User: The target is the CdiI immunity protein domain-containing protein from Chryseobacterium.

Target sequence: METQITEVNRIIDTYLNFEFLSAIDEGQYKETVIEFFKNMDQLKARGLDKNDEFIRFINEIYYDRSEKFEEHPVYEERIQTVFSEITEYCSPPYFWTTPLEVYLKNKWGLLVNDDI

Starting nanobody, numbered sequentially along the chain: QVQLQESGGGVVGPGGSLRLACAFSGRTVSDYNMAWFRQTPGEERDFVAAIFRGGGATSYGDFVEGRFTITRDNAKNTVNLQMNFLKPEDTADYYCAASEYFGPRDKYDYWGQGTQVTVSS

The predicted pose of the binder on its target:
Amino acid sequence: METQITEVNRIIDTYLNFEFLSAIDEGQYKETVIEFFKNMDQLKARGLDKNDEFIRFINEIYYDRSEKFEEHPVYEERIQTVFSEITEYCSPPYFWTTPLEVYLKNKWGLLVNDDI
Amino acid sequence: QVQLQESGGGVVGPGGSLRLACAFSGRTVSDYNMAWFRQTPGEERDFVAAIFRGGGATSYGDFVEGRFTITRDNAKNTVNLQMNFLKPEDTADYYCAASEYFGPRDKYDYWGQGTQVTVSS
């Protein structure tokens, strides 16, 4: 069993589940985006790749959740935006080929907290 | 048998509007992620807009800045691009594309032949 896909699923369930992602305000959403991509970046550093298996997995999750979209446009927008980024259905810069802090700053206008 | 065909291109002055249409033969548009791209000679294709299969969420390229709207007409089996406030830099060939899965942009399964949009000052 592919442990990286299992970890991706856990990250999605943690940060992008329906109840949480549909309920949070814009500030909380921005923080969630940062944490989601931090966790994905750790998997990227350990060899996670946007291969065909990964892309199919993300598409399957998206369409499994699609029955909620009609009544919940904020959820749809948020999940579509994040899933578009990790499958490269988007404009540059790309998460997969850009250092995390540069990616978040340039794509999302977000700064990773640097406590040091 | 399976074909995308663009129409609606033309010449317009700065600030003008055009409406592009993309007809999909042999497939149902709502079963596909549908997109518009544009290209100038010697450059890579730029993503313009997409409408996701099923629920119809939309996404736009950064340069669109709220000026373009992608819509789907299931009765006519078309996808349309309304372009307002056109600028000379919008001059390009505009292409319709379709795919079952969203993924890297060069992985679309079907592409149209293109329709020229020219914005002349």

Expert: All structures and effects discussed here come from computational predictions of the binding interface, not from measurements.

User: What does changing the binder's glutamate 100 to glycine and proline 104 to glutamate do to affinity?

Expert: It reduces predicted affinity, leaving no reliable pose. In the binder's CDR3 loop, Glu100 only grazes target Tyr63, while Pro104 rests against target Ile55 and Glu88. Both substitutions could loosen the loop, and the new glutamate may repel Glu88. The starting design remains the baseline.

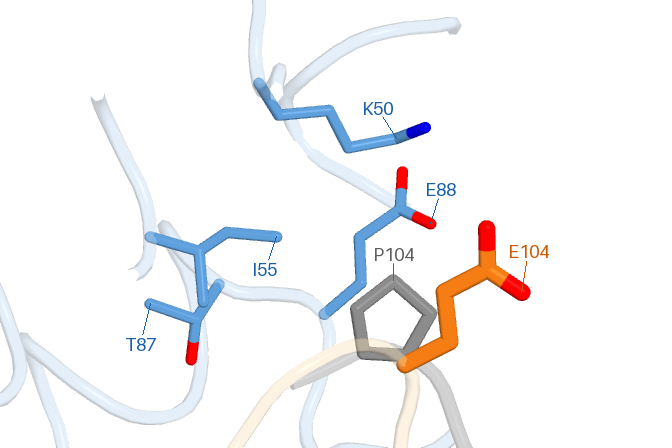
Proline 104 to glutamate, overlaid on the earlier pose near target Ile55 and Glu88, with the old side chain gray, the new one orange and target residues blue. These views use one predicted model apiece and draw its polar contacts as dashes; the text follows the consensus of the predictions, so the two can differ.

User: Could alanine 57 to glycine with glycine 103 to arginine boost binding?

Expert: No, predicted binding falls sharply, and the placement becomes uncertain. Ala57 in CDR2 loses the methyl group that lies against target Glu76. Gly103 in CDR3 skims target Ile55, Thr87, Glu88 and Tyr89, where a long, charged arginine may not fit.

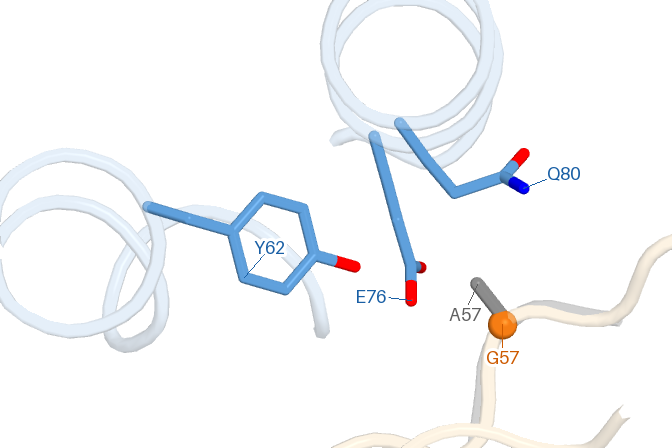
Alanine 57 to glycine, overlaid on the earlier pose near target Glu76 and Gln80.

User: Assess whether phenylalanine 102 to isoleucine with proline 104 to isoleucine damages binding.

Expert: It does; modelled binding suffers and no dependable pose emerges. The binder's Phe102 nestles among target Asn59, Tyr62, Tyr63, Phe83, Thr87 and Tyr89, and its backbone hydrogen-bonds to Asn59. Isoleucine branches close to the backbone and may suit this largely aromatic pocket poorly, though losing Pro104 could also be responsible.

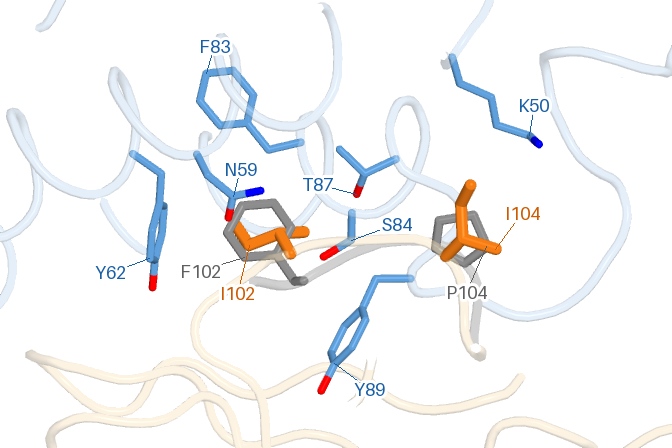
Phenylalanine 102 and proline 104, each to isoleucine, with target Lys50, Tyr62, Phe83 and Tyr89.

User: Does phenylalanine 102 to isoleucine with arginine 105 to tyrosine gain or lose affinity against the baseline?

Expert: It loses predicted affinity, again without a settled pose. Besides altering the pocket residue, it removes the binder's Arg105, which touches target Cys90 and hydrogen-bonds to Ser91. Isoleucine 102 now features in two weaker variants, but never alone.

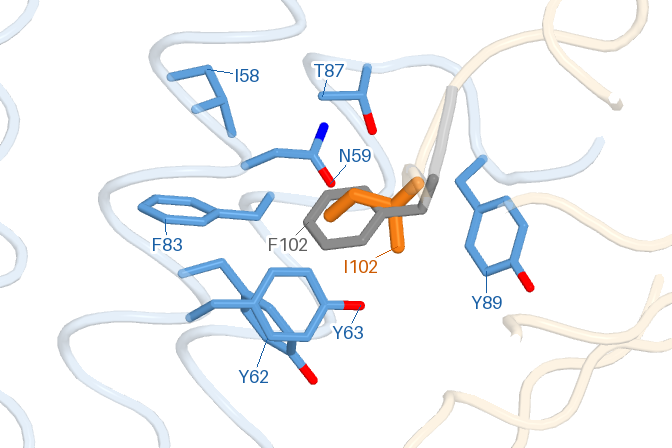
Phenylalanine 102 to isoleucine among target Asn59, Tyr62, Phe83 and Tyr89.

User: What is the net effect of phenylalanine 52 to tyrosine with proline 104 to threonine?

Expert: A net loss in predicted binding, with the docking unresolved. Phe52 in CDR2 sits against target Tyr62, Gln80 and Tyr89, where an added hydroxyl might lack room or a partner. The variant also gives up the rigid Pro104, so the cause is ambiguous.

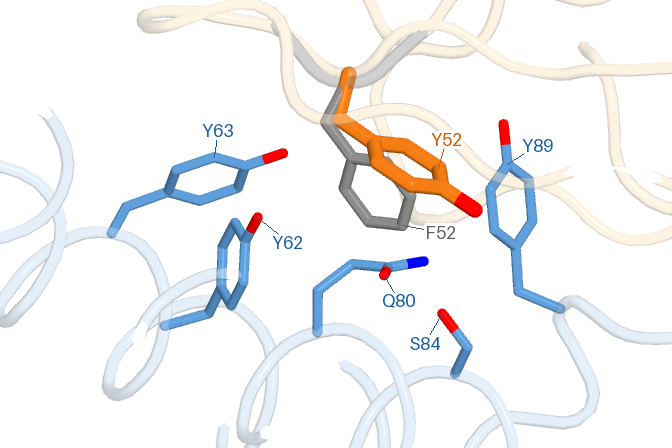
Phenylalanine 52 to tyrosine, overlaid on the earlier pose near target Tyr62, Gln80 and Tyr89.

User: What does alanine 50 to leucine with tyrosine 101 to tryptophan do to affinity?

Expert: It lowers computed affinity, and the model cannot place the binder reliably. Ala50 in CDR2 meets target Tyr89, and Tyr101 in CDR3 lies along target Arg56 and Asn59. Both substitutions add bulk at existing contacts, so crowding is plausible.

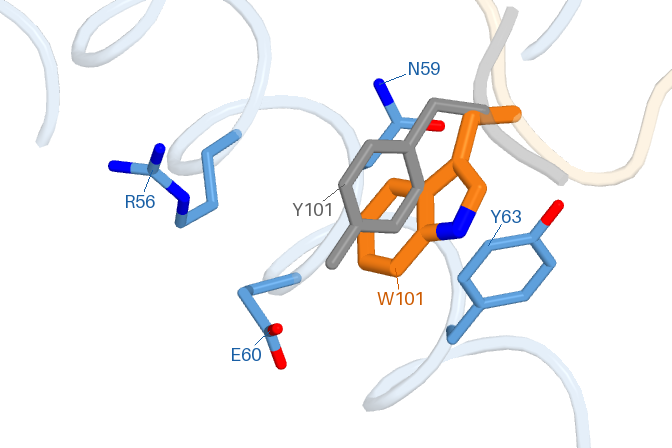
Tyrosine 101 to tryptophan beside target Arg56, Asn59 and Tyr63.

User: Could asparagine 33 to histidine with phenylalanine 102 to leucine strengthen binding?

Expert: Yes, predicted binding improves greatly, making this the new baseline. In CDR1, Asn33 hydrogen-bonds to target Tyr63, whereas His33 sets its ring against target Tyr62 and Tyr89. Leu102 keeps the backbone bond to Asn59 and the packing with Tyr62, Phe83, Thr87 and Tyr89, but no longer packs against Asn59 or Tyr63.

Elsewhere, binder Tyr101 reaches target Tyr63, Phe52 leaves target Tyr62, and Tyr108 loses its hydrogen bond to target Tyr89. The histidine ring and smaller leucine may fit the aromatic patch better, but neither can be credited separately.

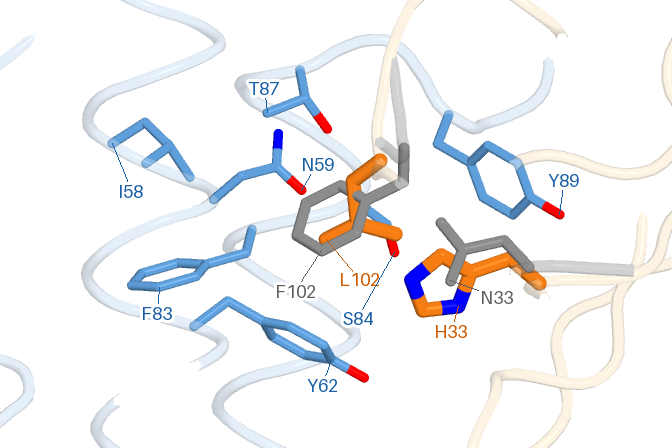
Phenylalanine 102 to leucine and asparagine 33 to histidine, with target Asn59, Tyr62, Phe83 and Tyr89.

User: Assess whether phenylalanine 52 to asparagine harms binding.

Expert: It does, severely, in the prediction, and no trustworthy pose remains. The baseline's Phe52 covers target Gln80, Ser84 and Tyr89. A small polar amide probably cannot replace that broad nonpolar face, and here the substitution acts alone.

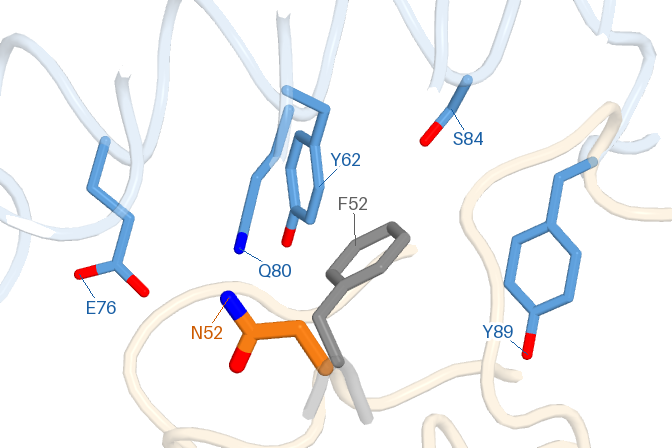
Phenylalanine 52 to asparagine, overlaid on the earlier pose near target Gln80, Ser84 and Tyr89.

User: Does alanine 57 to tyrosine with leucine 102 to valine gain or lose affinity?

Expert: It loses a great deal of predicted affinity, with no clear placement. Valine is shorter than Leu102 and may underfill the pocket formed by target Tyr62, Phe83, Thr87 and Tyr89. Ala57 only brushes target Glu76 and Gln80, but a tyrosine could collide with them.

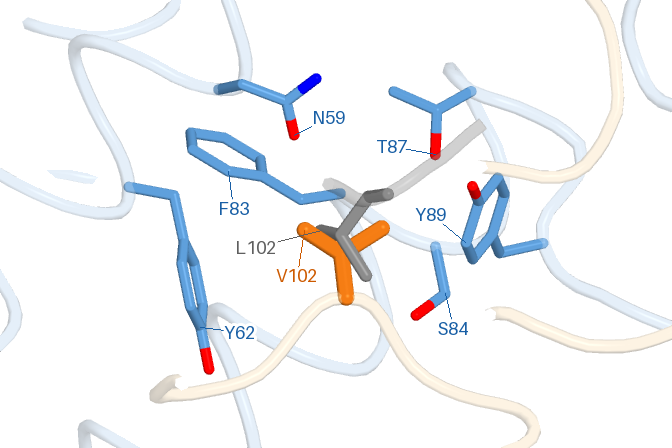
Leucine 102 to valine among target Tyr62, Phe83, Thr87 and Tyr89.

User: What is the net effect of histidine 33 to leucine with glycine 103 to arginine?

Expert: A large computed loss, with the binder's position in doubt. Leucine lacks the flat, polar ring that His33 offers target Tyr62 and Tyr89. Arginine again replaces a glycine lying close to target Thr87, Glu88 and Tyr89. Either could be the cause.

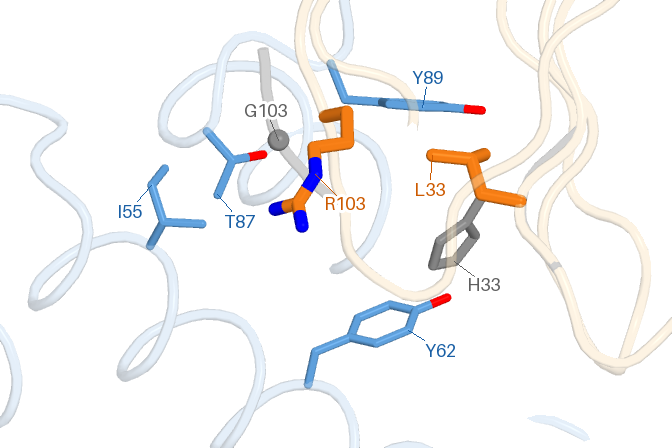
Histidine 33 to leucine and glycine 103 to arginine, overlaid on the earlier pose near target Tyr62, Thr87 and Tyr89.

User: What does arginine 53 to isoleucine with tyrosine 101 to isoleucine do to affinity?

Expert: It raises predicted affinity, and this variant becomes the baseline. Arg53 in CDR2 touches and hydrogen-bonds to target Tyr63, while Ile53 instead makes a backbone hydrogen bond to target Tyr62. Ile101 keeps the contact with target Asn59 but lets go of Tyr63, and binder Ala57 settles against target Gln80. Trimming two large side chains may let the binder seat more closely, though their separate effects are unknown.

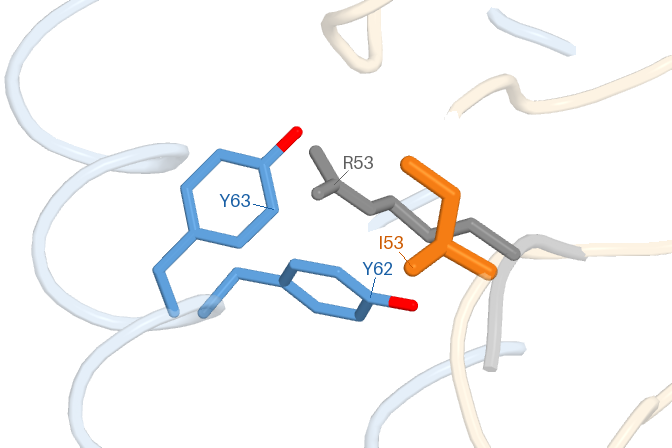
Arginine 53 to isoleucine beside target Tyr62 and Tyr63.

User: Could alanine 57 to proline with isoleucine 101 to valine boost binding?

Expert: No, binding is expected to drop steeply, and the pose is unreliable. Ala57 now fits against target Glu76 and Gln80, and proline could distort the CDR2 backbone there. Valine shortens the binder's reach toward target Asn59.

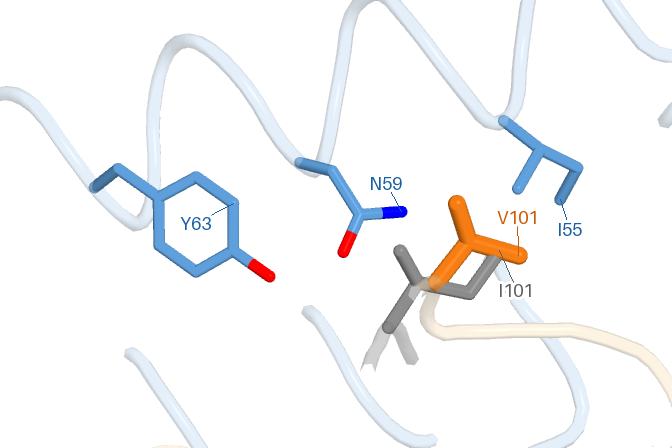
Isoleucine 101 to valine near target Ile55, Asn59 and Tyr63.

User: Assess whether glutamate 100 to phenylalanine with proline 104 to glutamate damages binding.

Expert: It does; predicted binding suffers badly, with no convincing arrangement. In this baseline, Glu100 has a backbone hydrogen bond to target Tyr63, and Pro104 touches target Lys50. Glutamate might seem a good partner for that lysine, but any benefit may be outweighed by losing proline's stiffness or adding the bulky phenylalanine.

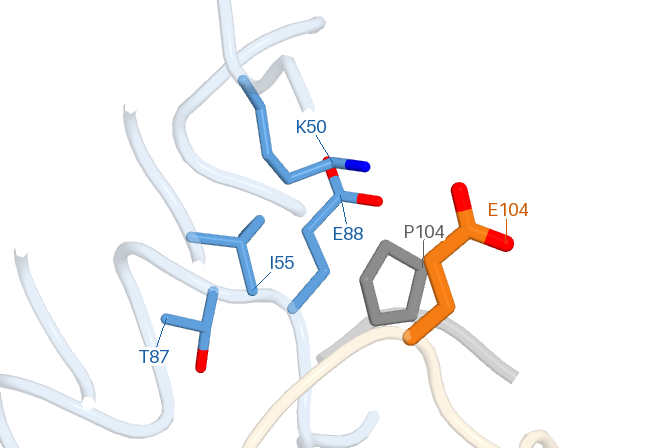
Proline 104 to glutamate near target Lys50, Ile55 and Glu88.

User: Does proline 104 to glutamine alone gain or lose affinity?

Expert: It loses heavily in the prediction, and the docking is again uncertain. Glutamine is uncharged, so charge repulsion cannot explain this. The proline ring likely matters both for its contact with target Lys50 and for holding CDR3 in shape.

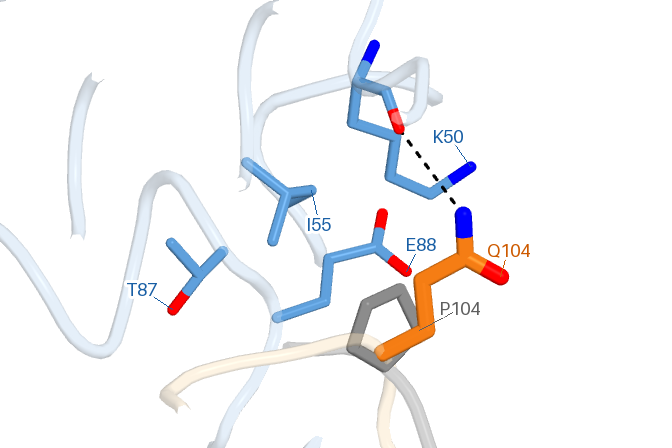
Proline 104 to glutamine near target Lys50, Ile55 and Glu88.

User: What is the net effect of glycine 103 to tyrosine with proline 104 to alanine?

Expert: A large net loss in modelled binding, without a credible pose. A big ring replaces the glycine beside target Thr87, Glu88 and Tyr89, while alanine removes the proline that meets Lys50. Together they probably reshape the loop.

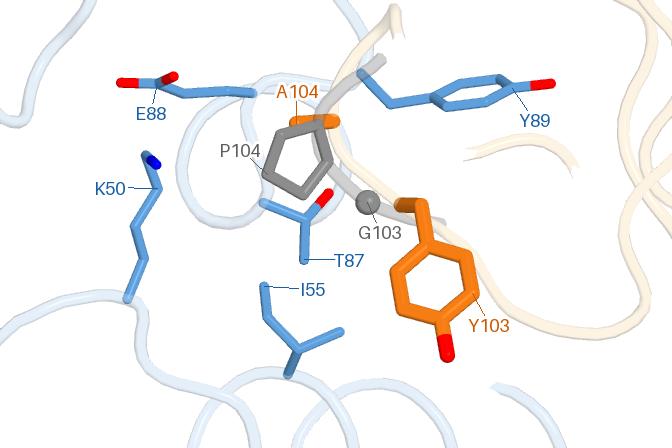
Glycine 103 to tyrosine and proline 104 to alanine, with target Lys50, Thr87, Glu88 and Tyr89.

User: What does glycine 103 to phenylalanine with proline 104 to aspartate do to affinity?

Expert: It reduces predicted affinity, and the binder shifts. Unlike the glycine, Phe103 packs extensively, against target Ile58, Tyr62, Phe83, Ser84, Thr87 and Tyr89, with a backbone bond to Asn59. That is largely the site Leu102 fills in the baseline. Asp104 lacks proline's contact with Lys50 and only grazes target Tyr89.

Binder His33 trades packing against Tyr62 for a hydrogen bond to Tyr89, and Phe52 and Ile53 pick up Tyr62. The framework's Phe47 loses target Cys90 and Ser91. The new contacts apparently do not repay the rearrangement.

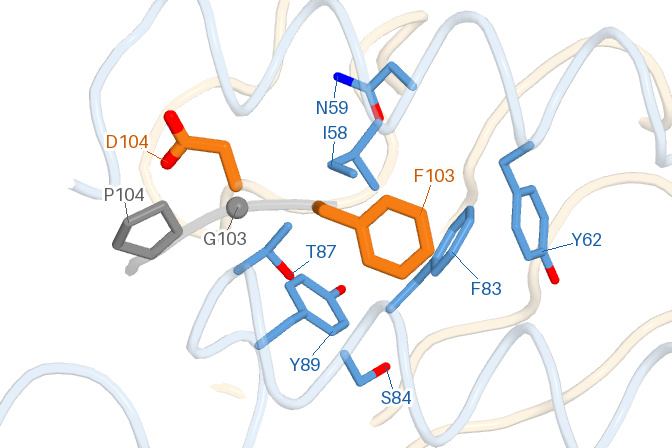
Glycine 103 to phenylalanine and proline 104 to aspartate, with target Ile58, Tyr62, Phe83 and Tyr89.

User: Could glycine 103 to threonine boost binding?

Expert: Yes, it likely boosts binding, and it becomes the predicted best baseline. Thr103 only skims target Thr87, Glu88 and Tyr89, as glycine does, plus Ile55, so its own contacts explain little. However, binder Pro104 gains packing against target Ile55, and Ala35 against target Tyr89. A small side chain may steady the loop without displacing it.

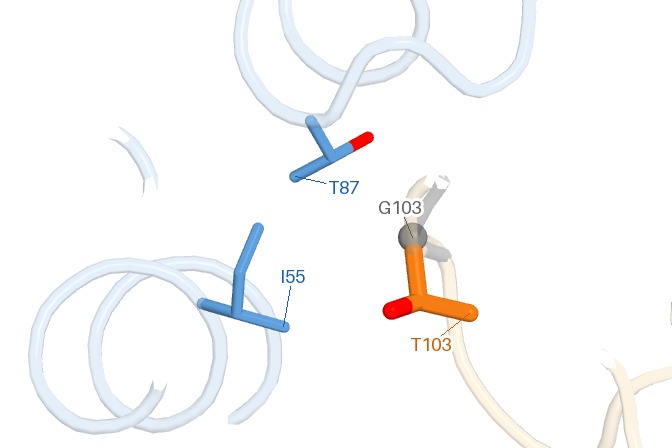
Glycine 103 to threonine beside target Ile55 and Thr87.

User: Which design is best overall?

Expert: That one, carrying His33, Ile53, Ile101, Leu102 and Thr103. It is predicted to bind far better than the start, with a confidently modelled interface.

Final sequence: QVQLQESGGGVVGPGGSLRLACAFSGRTVSDYHMAWFRQTPGEERDFVAAIFIGGGATSYGDFVEGRFTITRDNAKNTVNLQMNFLKPEDTADYYCAASEILTPRDKYDYWGQGTQVTVSS

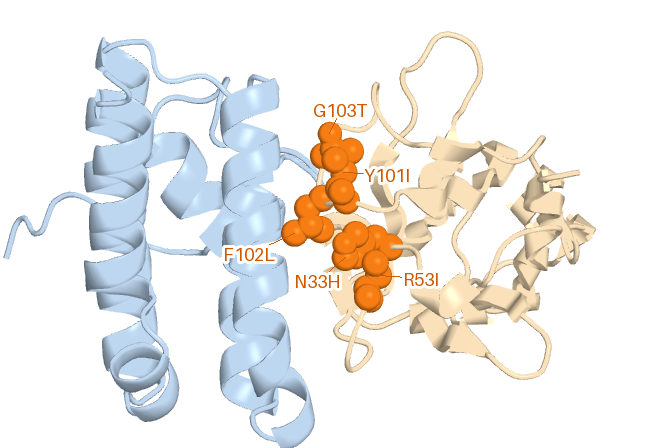
The whole final complex, with the target pale blue, the binder pale orange and side chains that differ from the start as orange spheres.

User: What does this target want from a binder?

Expert: The predictions favor covering its aromatic patch. Target Tyr89 is the hub, surrounded by binder His33, Ala35, Phe47, Ala50, Phe52, Leu102 and Tyr108. The best design uses leucine at 102 for the pocket formed with Tyr62, Phe83 and Thr87, a histidine ring at 33, and phenylalanine at 52.

Around that core, the predictions favor proline at 104, threonine at 103, alanines at 50 and 57, and isoleucines at 53 and 101. Polar contacts complete the interface: binder Glu100 and Leu102 make backbone bonds to target Tyr63 and Asn59, Gly55 makes one to target Glu76, Arg105 hydrogen-bonds to target Tyr94, and Lys107 forms a salt bridge with target Asp52.

The clearest things to avoid are replacing Pro104 and putting a small polar residue at 52. Large residues at 103, isoleucine or valine at 102, and substitutions at 57 also accompany predicted losses, though always alongside another change.